# Nanobody variants against a VPS28 C-terminal domain-containing protein

The target was a VPS28 C-terminal domain-containing protein from Enterobacterales.

Target sequence: MTGWHLKLWRKSMLWKRERAATELGVSLRTYKSYENAKEVKRAVGLATVTLSLISMMPTLKTEQVSRERLVQLLGEMTESVNTEG

Starting nanobody, numbered sequentially along the chain: QVQLVESGGGLVQAGGSLRLSCAASGFTVSDYNFGWYRQAPGKQRELVAAIFAFNYPMYGDSVKGRFTISRGNAKNTVYLQMNSLSVEDTAVYYCARSKTEGLSLMFIPDDLYWGQGTQVTVSS

Predicted starting complex, target first:
Amino acid sequence: MTGWHLKLWRKSMLWKRERAATELGVSLRTYKSYENAKEVKRAVGLATVTLSLISMMPTLKTEQVSRERLVQLLGEMTESVNTEG
Amino acid sequence: QVQLVESGGGLVQAGGSLRLSCAASGFTVSDYNFGWYRQAPGKQRELVAAIFAFNYPMYGDSVKGRFTISRGNAKNTVYLQMNSLSVEDTAVYYCARSKTEGLSLMFIPDDLYWGQGTQVTVSS
């Protein structure tokens, strides 16, 4: 995962950098360094998948969601961090 | 052919409302993620509202509580209801669809299909 991809993820969450830093449990300075890095650690990439899922959980609890569509969603979300390198 | 046609823009007084429509053809709106972007003169295009899998909506802070994104499956159309408009909302509004059918919660700007845009002008 590149810092550019992390920036796109945060923008797609419609979050400011301050919110993203808080959700990742890091300082704003550290978070800004992640977005400017050529690559970020795998742990940060995994955290983005988890944070996206947490954000979506209220919707998943109230919407009628088929098992097949939920598995497809989870597959697509985890594929972004499941690369050969 | 994927086509997105925005309509519903125009001139409106501050405090007024508009509903933008993004009529889709060549695909089913429920299968894809959508965003409404806007571009004010001299500014970069910005995402202001998104609708993801299972009708999961997200909003930018400047529009939260005033704008509502939705899908109208019967008309294969995505909507943006805009209430309590101010001059700061003046922009060209674009509908955008994710490139692939998918449940991803991320937009990659270079991988979106774009409409041609509709002008919204808010007078004070």
């Amino acid at each position: 995962m590149t810092g550019w991809h992390l920036k796109l993820w945060r923008k797609s969450m419609l979050w400011k950098r301050e919110r993203a830093a808080t959700e990742l449990g890091v300082s704003l300075r550290t978070y800004k360094s992640y977005e400017n890095a050529k690559e970020v650690k795998r742990a940060v990439g995994l955290a983005t998948v988890t944070l996206s899922l947490i954000s979506m959980m209220p919707t998943l609890k109230t919407e009628q969601v088929s098992r097949e569509r939920l598995v497809q969603l989870l597959g697509e979300m985890t594929e972004s961090v499941n690369t050969e390198g | 052919q994927v086509q997105l046609v925005e309509s519903g823009g125009g001139l409106v007084q501050a405090g007024g409302s508009l509903r933008l429509s993004c009529a889709a053809s060549g695909f089913t709106v429920s299968d894809y993620n959508f965003g409404w972007y806007r571009q004010a003169p001299g500014k970069q295009r910005e995402l202001v509202a998104a609708i993801f899998a299972f009708n999961y909506p997200m909003y930018g802070d400047s529009v939260k509580g005033r704008f509502t994104i939705s899908r109208g499956n019967a008309k294969n159309t995505v909507y943006l209801q805009m209430n309590s408009l101010s001059v700061e909302d003046t922009a060209v509004y674009y509908c955008a669809r994710s490139k692939t059918e998918g449940l991803s919660l991320m937009f990659i700007p270079d991988d979106l299909y774009w409409g041609q845009g509709t002008q919204v002008t808010v007078s004070s």

The structures and binding effects described here, however plausible, were computed rather than measured.

## Step 1: Ala53 to Leu, Met58 to Trp, Leu103 to Asn

Changing the nanobody's Ala53 to Leu, Met58 to Trp and Leu103 to Asn gave a far poorer predicted binder. In CDR2, Ala53 had grazed target Met56, and Met58 had rested against target Met13. In CDR3, Leu103 had lain against target Arg69, Gln72 and Leu73. The variant could not be placed reliably, so crowding in CDR2 and lost nonpolar contact in CDR3 were only possible causes.

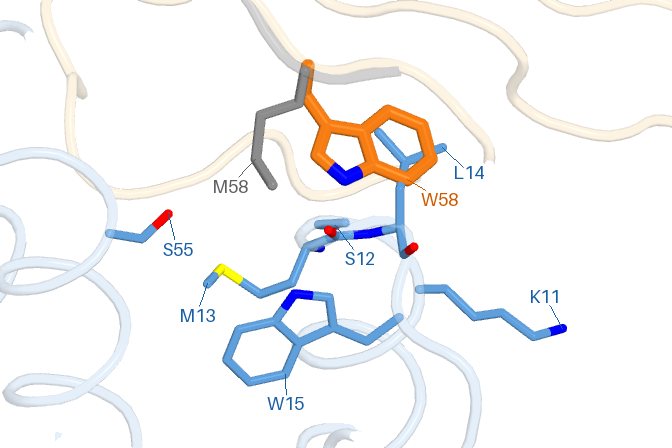
Binder Met58 to Trp overlaid near target Met13 and Leu14, with the old side chain gray, the new one orange and target residues blue. In every panel, a dashed line is a polar contact in that particular model; the text follows the consensus of the predictions, so the two can differ.

## Step 2: Met58 to Ile, Phe107 to Gly

Met58 to Ile with Phe107 to Gly ranked far below the start. No dependable pose emerged. Binder Phe107 had hydrogen-bonded to target Ser12 through its backbone. Glycine could offer the same bond but may have loosened the loop, while branched isoleucine may have fitted target Met13 less well.

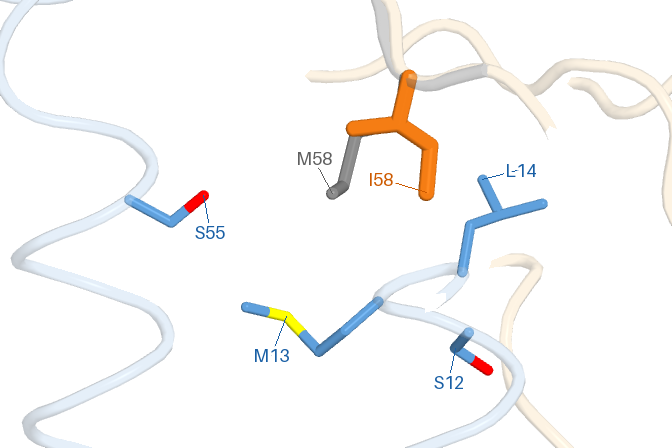
Binder Met58 to Ile overlaid near target Ser12, Met13 and Leu14.

## Step 3: Asn55 to Arg

Alone, Asn55 to Arg brought a large predicted loss against the start. This CDR2 asparagine had made no steady target contact and the variant's placement was uncertain, so contacts did not explain the result.

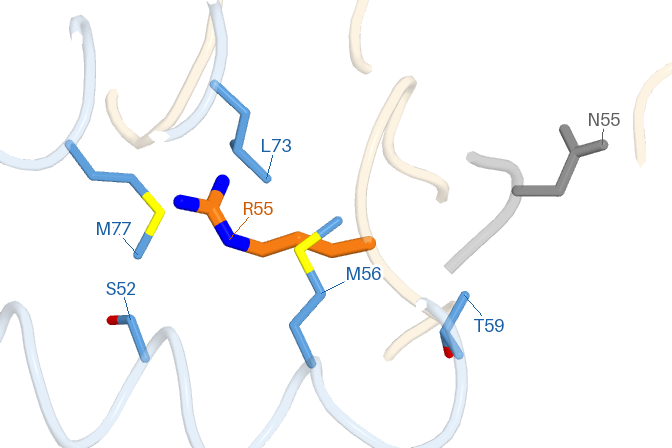
Binder Asn55 to Arg overlaid near target Ser52, Met56 and Thr59.

## Step 4: Tyr56 to Leu, Glu101 to Asp, Leu103 to Ile

The combination of Tyr56 to Leu, Glu101 to Asp and Leu103 to Ile ranked lower, and the start remained the working design. Binder Tyr56 had hydrogen-bonded to target Ser55, which a leucine side chain cannot do. Isoleucine may also have fitted differently against target Leu73, whereas binder Glu101 had no steady contact to lose. The variant lacked a reliable pose, and the effects could not be separated.

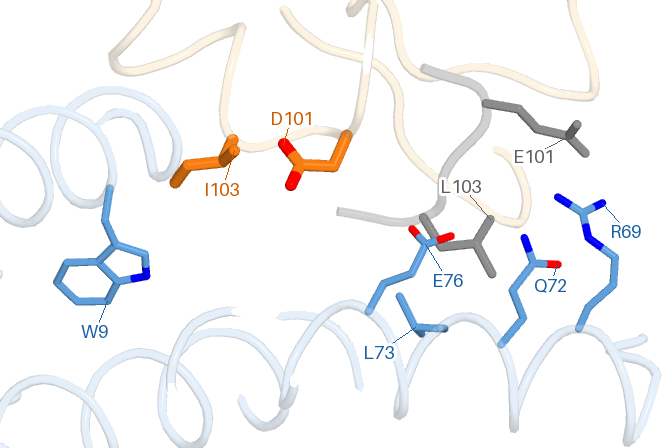
Binder Leu103 to Ile and Glu101 to Asp overlaid near target Arg69, Gln72, Leu73 and Glu76.

## Step 5: Met106 to Val

Met106 to Val produced a better predicted binder, which became the working design. The CDR3 methionine had touched target Leu8, Trp9 and Ser12. Valine kept the first two contacts, and binder Leu103 gained packing against target Glu76. A compact, less flexible hydrophobic side chain may have suited this helical surface better.

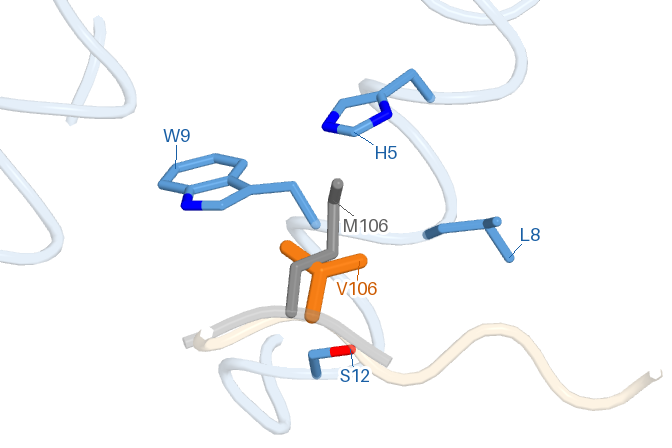
Binder Met106 to Val beside target Leu8, Trp9 and Ser12.

## Step 6: Asn55 to Arg

With Val106 in place, Asn55 to Arg ranked far lower than the working design. The asparagine had only brushed target Thr59 and Glu63, and the variant had no trustworthy pose, leaving the cause unclear.

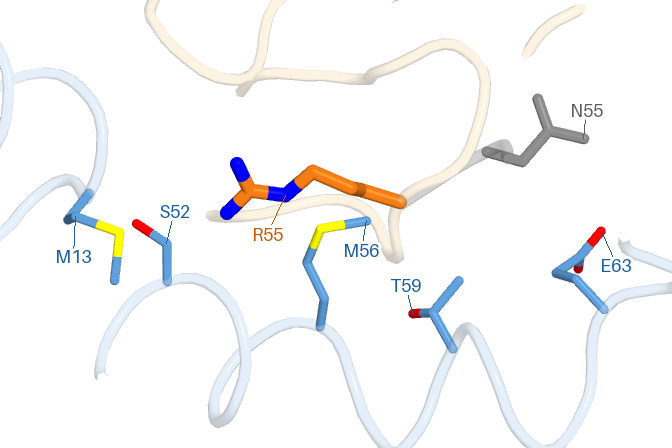
Binder Asn55 to Arg overlaid near target Met56, Thr59 and Glu63.

## Step 7: Phe54 to Leu, Leu105 to Ser

A predicted loss followed Phe54 to Leu and Leu105 to Ser. The CDR2 phenylalanine had spanned target Met56, Leu60, Val65, Arg69 and Leu73, whereas leucine reached only Val65. In CDR3, serine gave up contacts with target Met56 and Met77. Both mutations reduced coverage of a largely nonpolar surface, which probably outweighed contacts gained elsewhere.

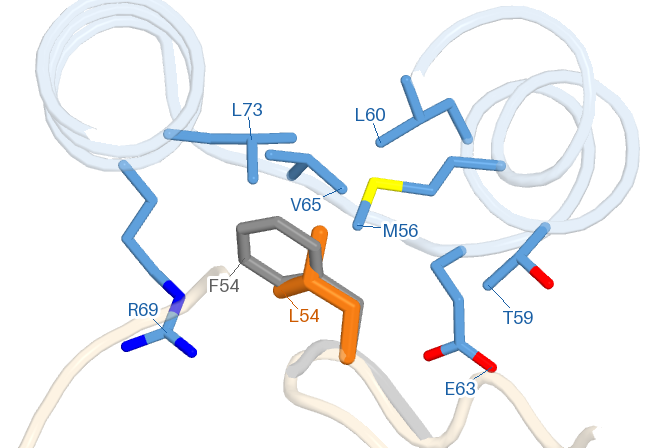
Binder Phe54 to Leu among target Met56, Leu60, Val65 and Leu73.

## Step 8: Tyr56 to Lys, Ser98 to Asp, Ile108 to Asp

Together, Tyr56 to Lys, Ser98 to Asp and Ile108 to Asp ranked higher and were carried forward. Lysine, with its long chain and polar tip, hydrogen-bonded to target Ser55, including its backbone, and still touched target Met56, though no longer Thr59. Binder Asp98 made no steady contact, and Asp108 lay against target Leu8 as isoleucine had. The added backbone bond may have helped, but no mutation could be credited alone.

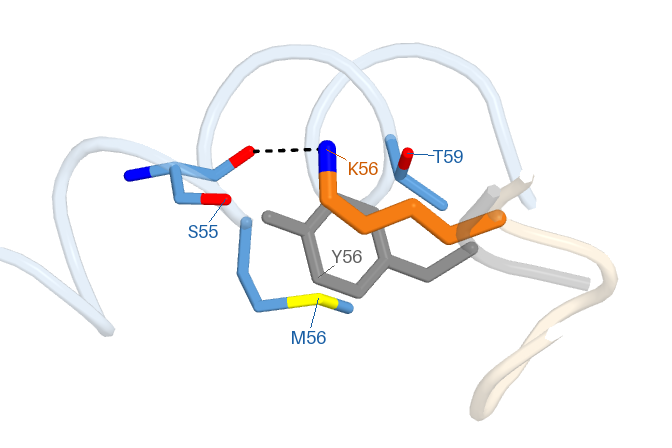
Binder Tyr56 to Lys beside target Ser55, Met56 and Thr59.

## Step 9: Asn55 to Arg, Glu101 to Asn

Pairing Asn55 to Arg with Glu101 to Asn yielded a predicted gain, and both entered the working design. Neither old residue had held a steady contact. Arginine now hydrogen-bonded to target Ser55 and the backbone of target Ser12, bridging two helices. The backbones of binder Asn101 and Lys56 bonded to target Arg69 and Thr59, respectively.

Since arginine alone had twice ranked far lower, its effect apparently depended on context, perhaps on Asn101 or on the replacement of its neighbor Tyr56.

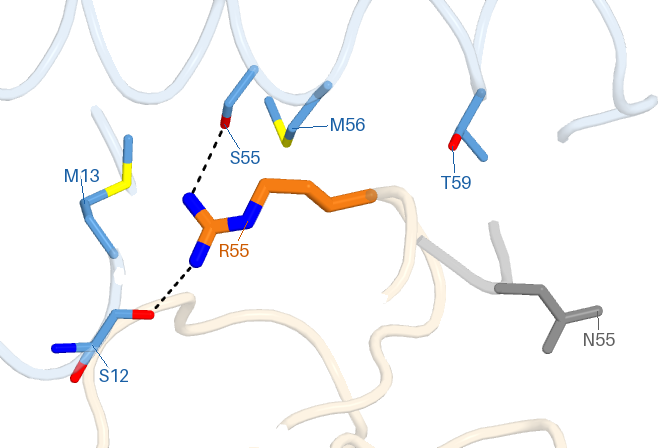
Binder Asn55 to Arg near target Ser12, Ser55 and Met56, with the old binder overlaid on the new pose.

## Step 10: Asn101 to Trp

Asn101 to Trp made a much poorer predicted binder. The asparagine's backbone had bonded to target Arg69. A bulky indole may have disturbed the loop shape behind that bond, although no reliable pose confirmed this.

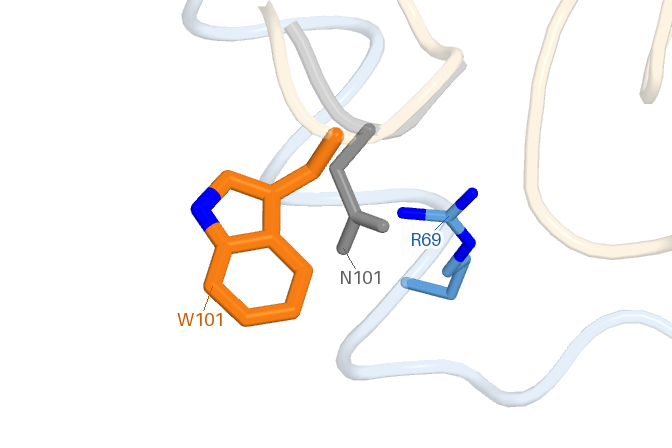
Binder Asn101 to Trp overlaid near target Arg69.

## Step 11: Tyr59 to Asp, Gly102 to Gln

The variant carrying Tyr59 to Asp and Gly102 to Gln ranked far lower. Binder position 59 skimmed target Leu14 before and after, while glutamine lost glycine's faint contacts with target Arg69 and Leu73. These small changes hardly explained the outcome; altered loop conformation was one possibility.

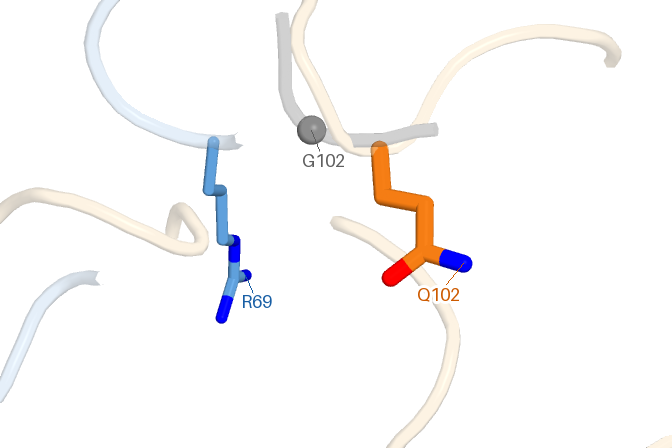
Binder Gly102 to Gln near target Arg69.

## Step 12: Lys56 to Thr, Met58 to Phe

A large predicted loss accompanied Lys56 to Thr and Met58 to Phe. Lysine had touched target Pro58 and bonded through its backbone to target Thr59, while methionine had met target Met13. The variant's pose was unresolved, but threonine may have been too short, or phenylalanine too rigid.

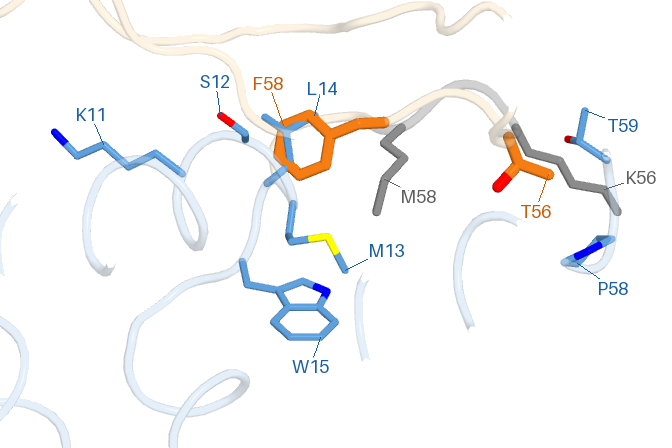
Binder Met58 to Phe and Lys56 to Thr overlaid near target Met13, Leu14, Pro58 and Thr59.

## Step 13: Phe107 to Gln

Phe107 to Gln alone ranked far below the working design. No convincing pose was found. Because the phenylalanine's bond to target Ser12 had used its backbone, the ring may have served to hold CDR3 in shape, consistent with the earlier glycine variant.

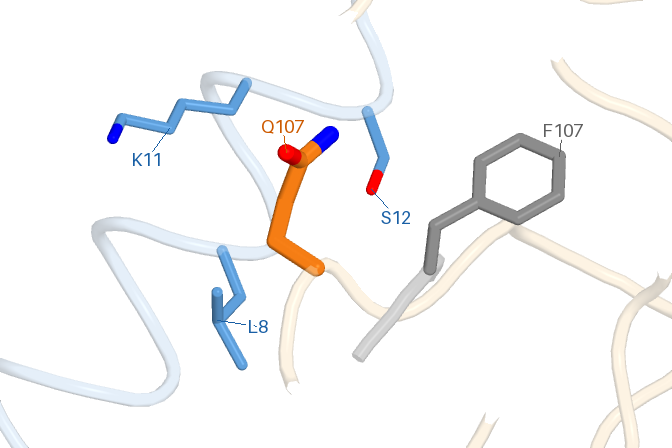
Binder Phe107 to Gln overlaid near target Leu8, Lys11 and Ser12.

## Step 14: Arg55 to Gly, Gly102 to Ser

With Arg55 to Gly and Gly102 to Ser, the nanobody was a far poorer predicted binder. Its placement was uncertain. Glycine removed the side chain bridging target Ser12 and Ser55, a plausible cause, though serine may also have crowded the loop near target Arg69.

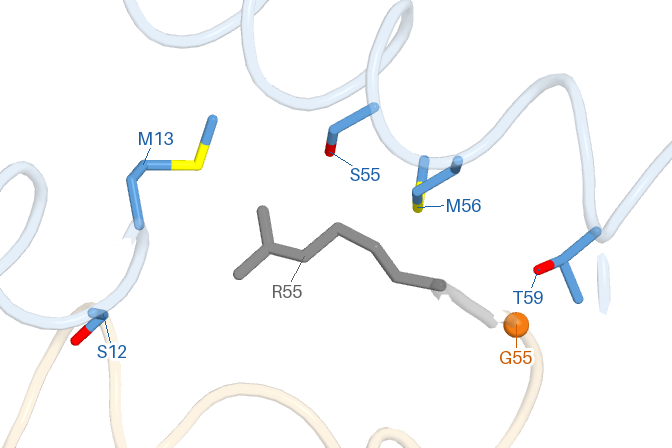
Binder Arg55 to Gly overlaid near target Ser12, Ser55 and Met56.

## Step 15: Pro109 to Val

Pro109 to Val caused a large predicted loss. The proline's marginal contact with target Leu8 offered little explanation, and the variant had no dependable pose. Proline's restraint on the backbone may have helped organize CDR3.

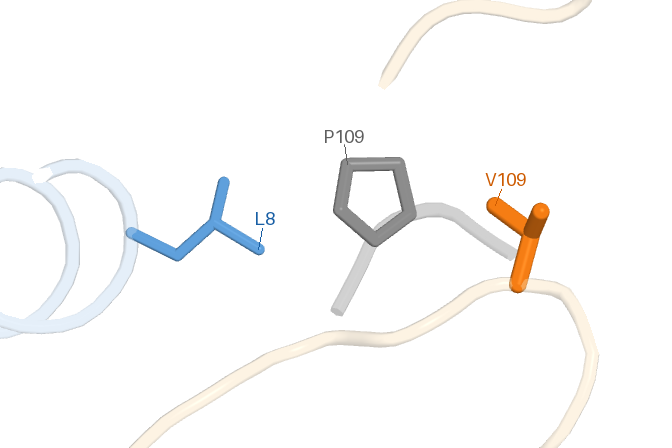
Binder Pro109 to Val overlaid near target Leu8.

## Step 16: Ala53 to Val

Ala53 to Val ranked higher and was kept. Both residues only grazed target Thr59 and Arg69, so contacts did not account for the predicted gain. Valine may have steadied CDR2; the larger leucine had been tried only alongside other mutations.

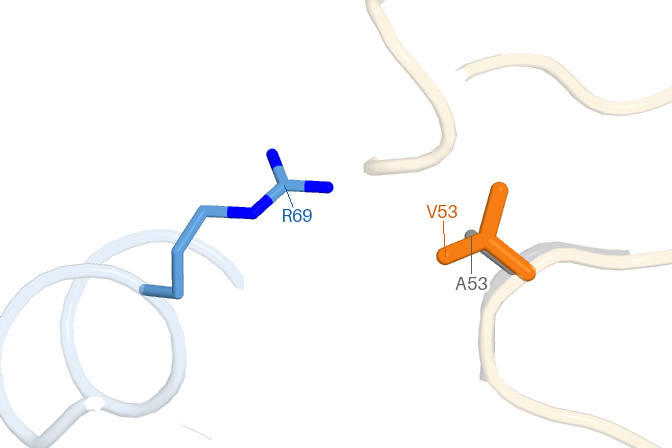
Binder Ala53 to Val near target Arg69.

## The resulting design

The best design overall was a far better predicted binder than the start. It carried Ala53 to Val, Asn55 to Arg, Tyr56 to Lys, Ser98 to Asp, Glu101 to Asn, Met106 to Val and Ile108 to Asp.

Final sequence: QVQLVESGGGLVQAGGSLRLSCAASGFTVSDYNFGWYRQAPGKQRELVAAIFVFRKPMYGDSVKGRFTISRGNAKNTVYLQMNSLSVEDTAVYYCARDKTNGLSLVFDPDDLYWGQGTQVTVSS

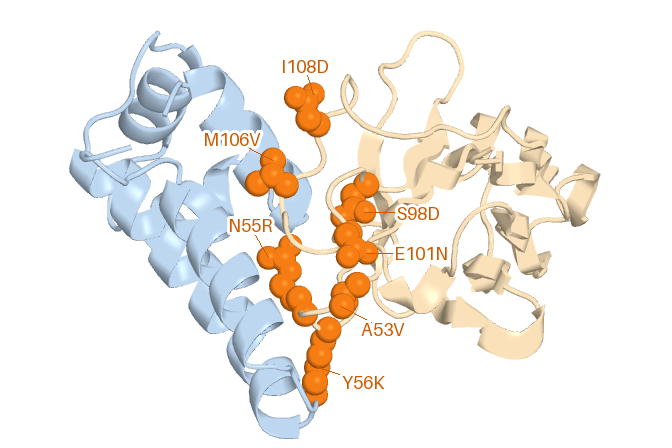
The final complex, with the target pale blue, the binder pale orange and side chains differing from the start as orange spheres.

## What this target wanted from a binder

The predictions favored nonpolar coverage of two target regions. Binder Phe54, Leu103 and Leu105 covered the surface around target Met56, Val65 and Leu73. On the other, compact Val106 met target Leu8 and Trp9, while flexible Met58 and framework Leu47 covered target Met13 and Leu14 between them.

They also favored hydrogen bonds from the backbones of binder Lys56, Asn101 and Phe107 to target Thr59, Arg69 and Ser12, respectively. Binder Arg55 added a bridge between helices, but was favored only alongside Asn101 and the step 8 mutations. Valine was preferred to alanine at binder position 53.

The clearest binder mutations to avoid were Asn101 to Trp, Phe107 to Gln, Pro109 to Val, and Asn55 to Arg without its accompanying changes. Shrinking Phe54 or Leu105, or replacing Met58, Gly102 or Leu103, was also disfavored, though only tested in combinations.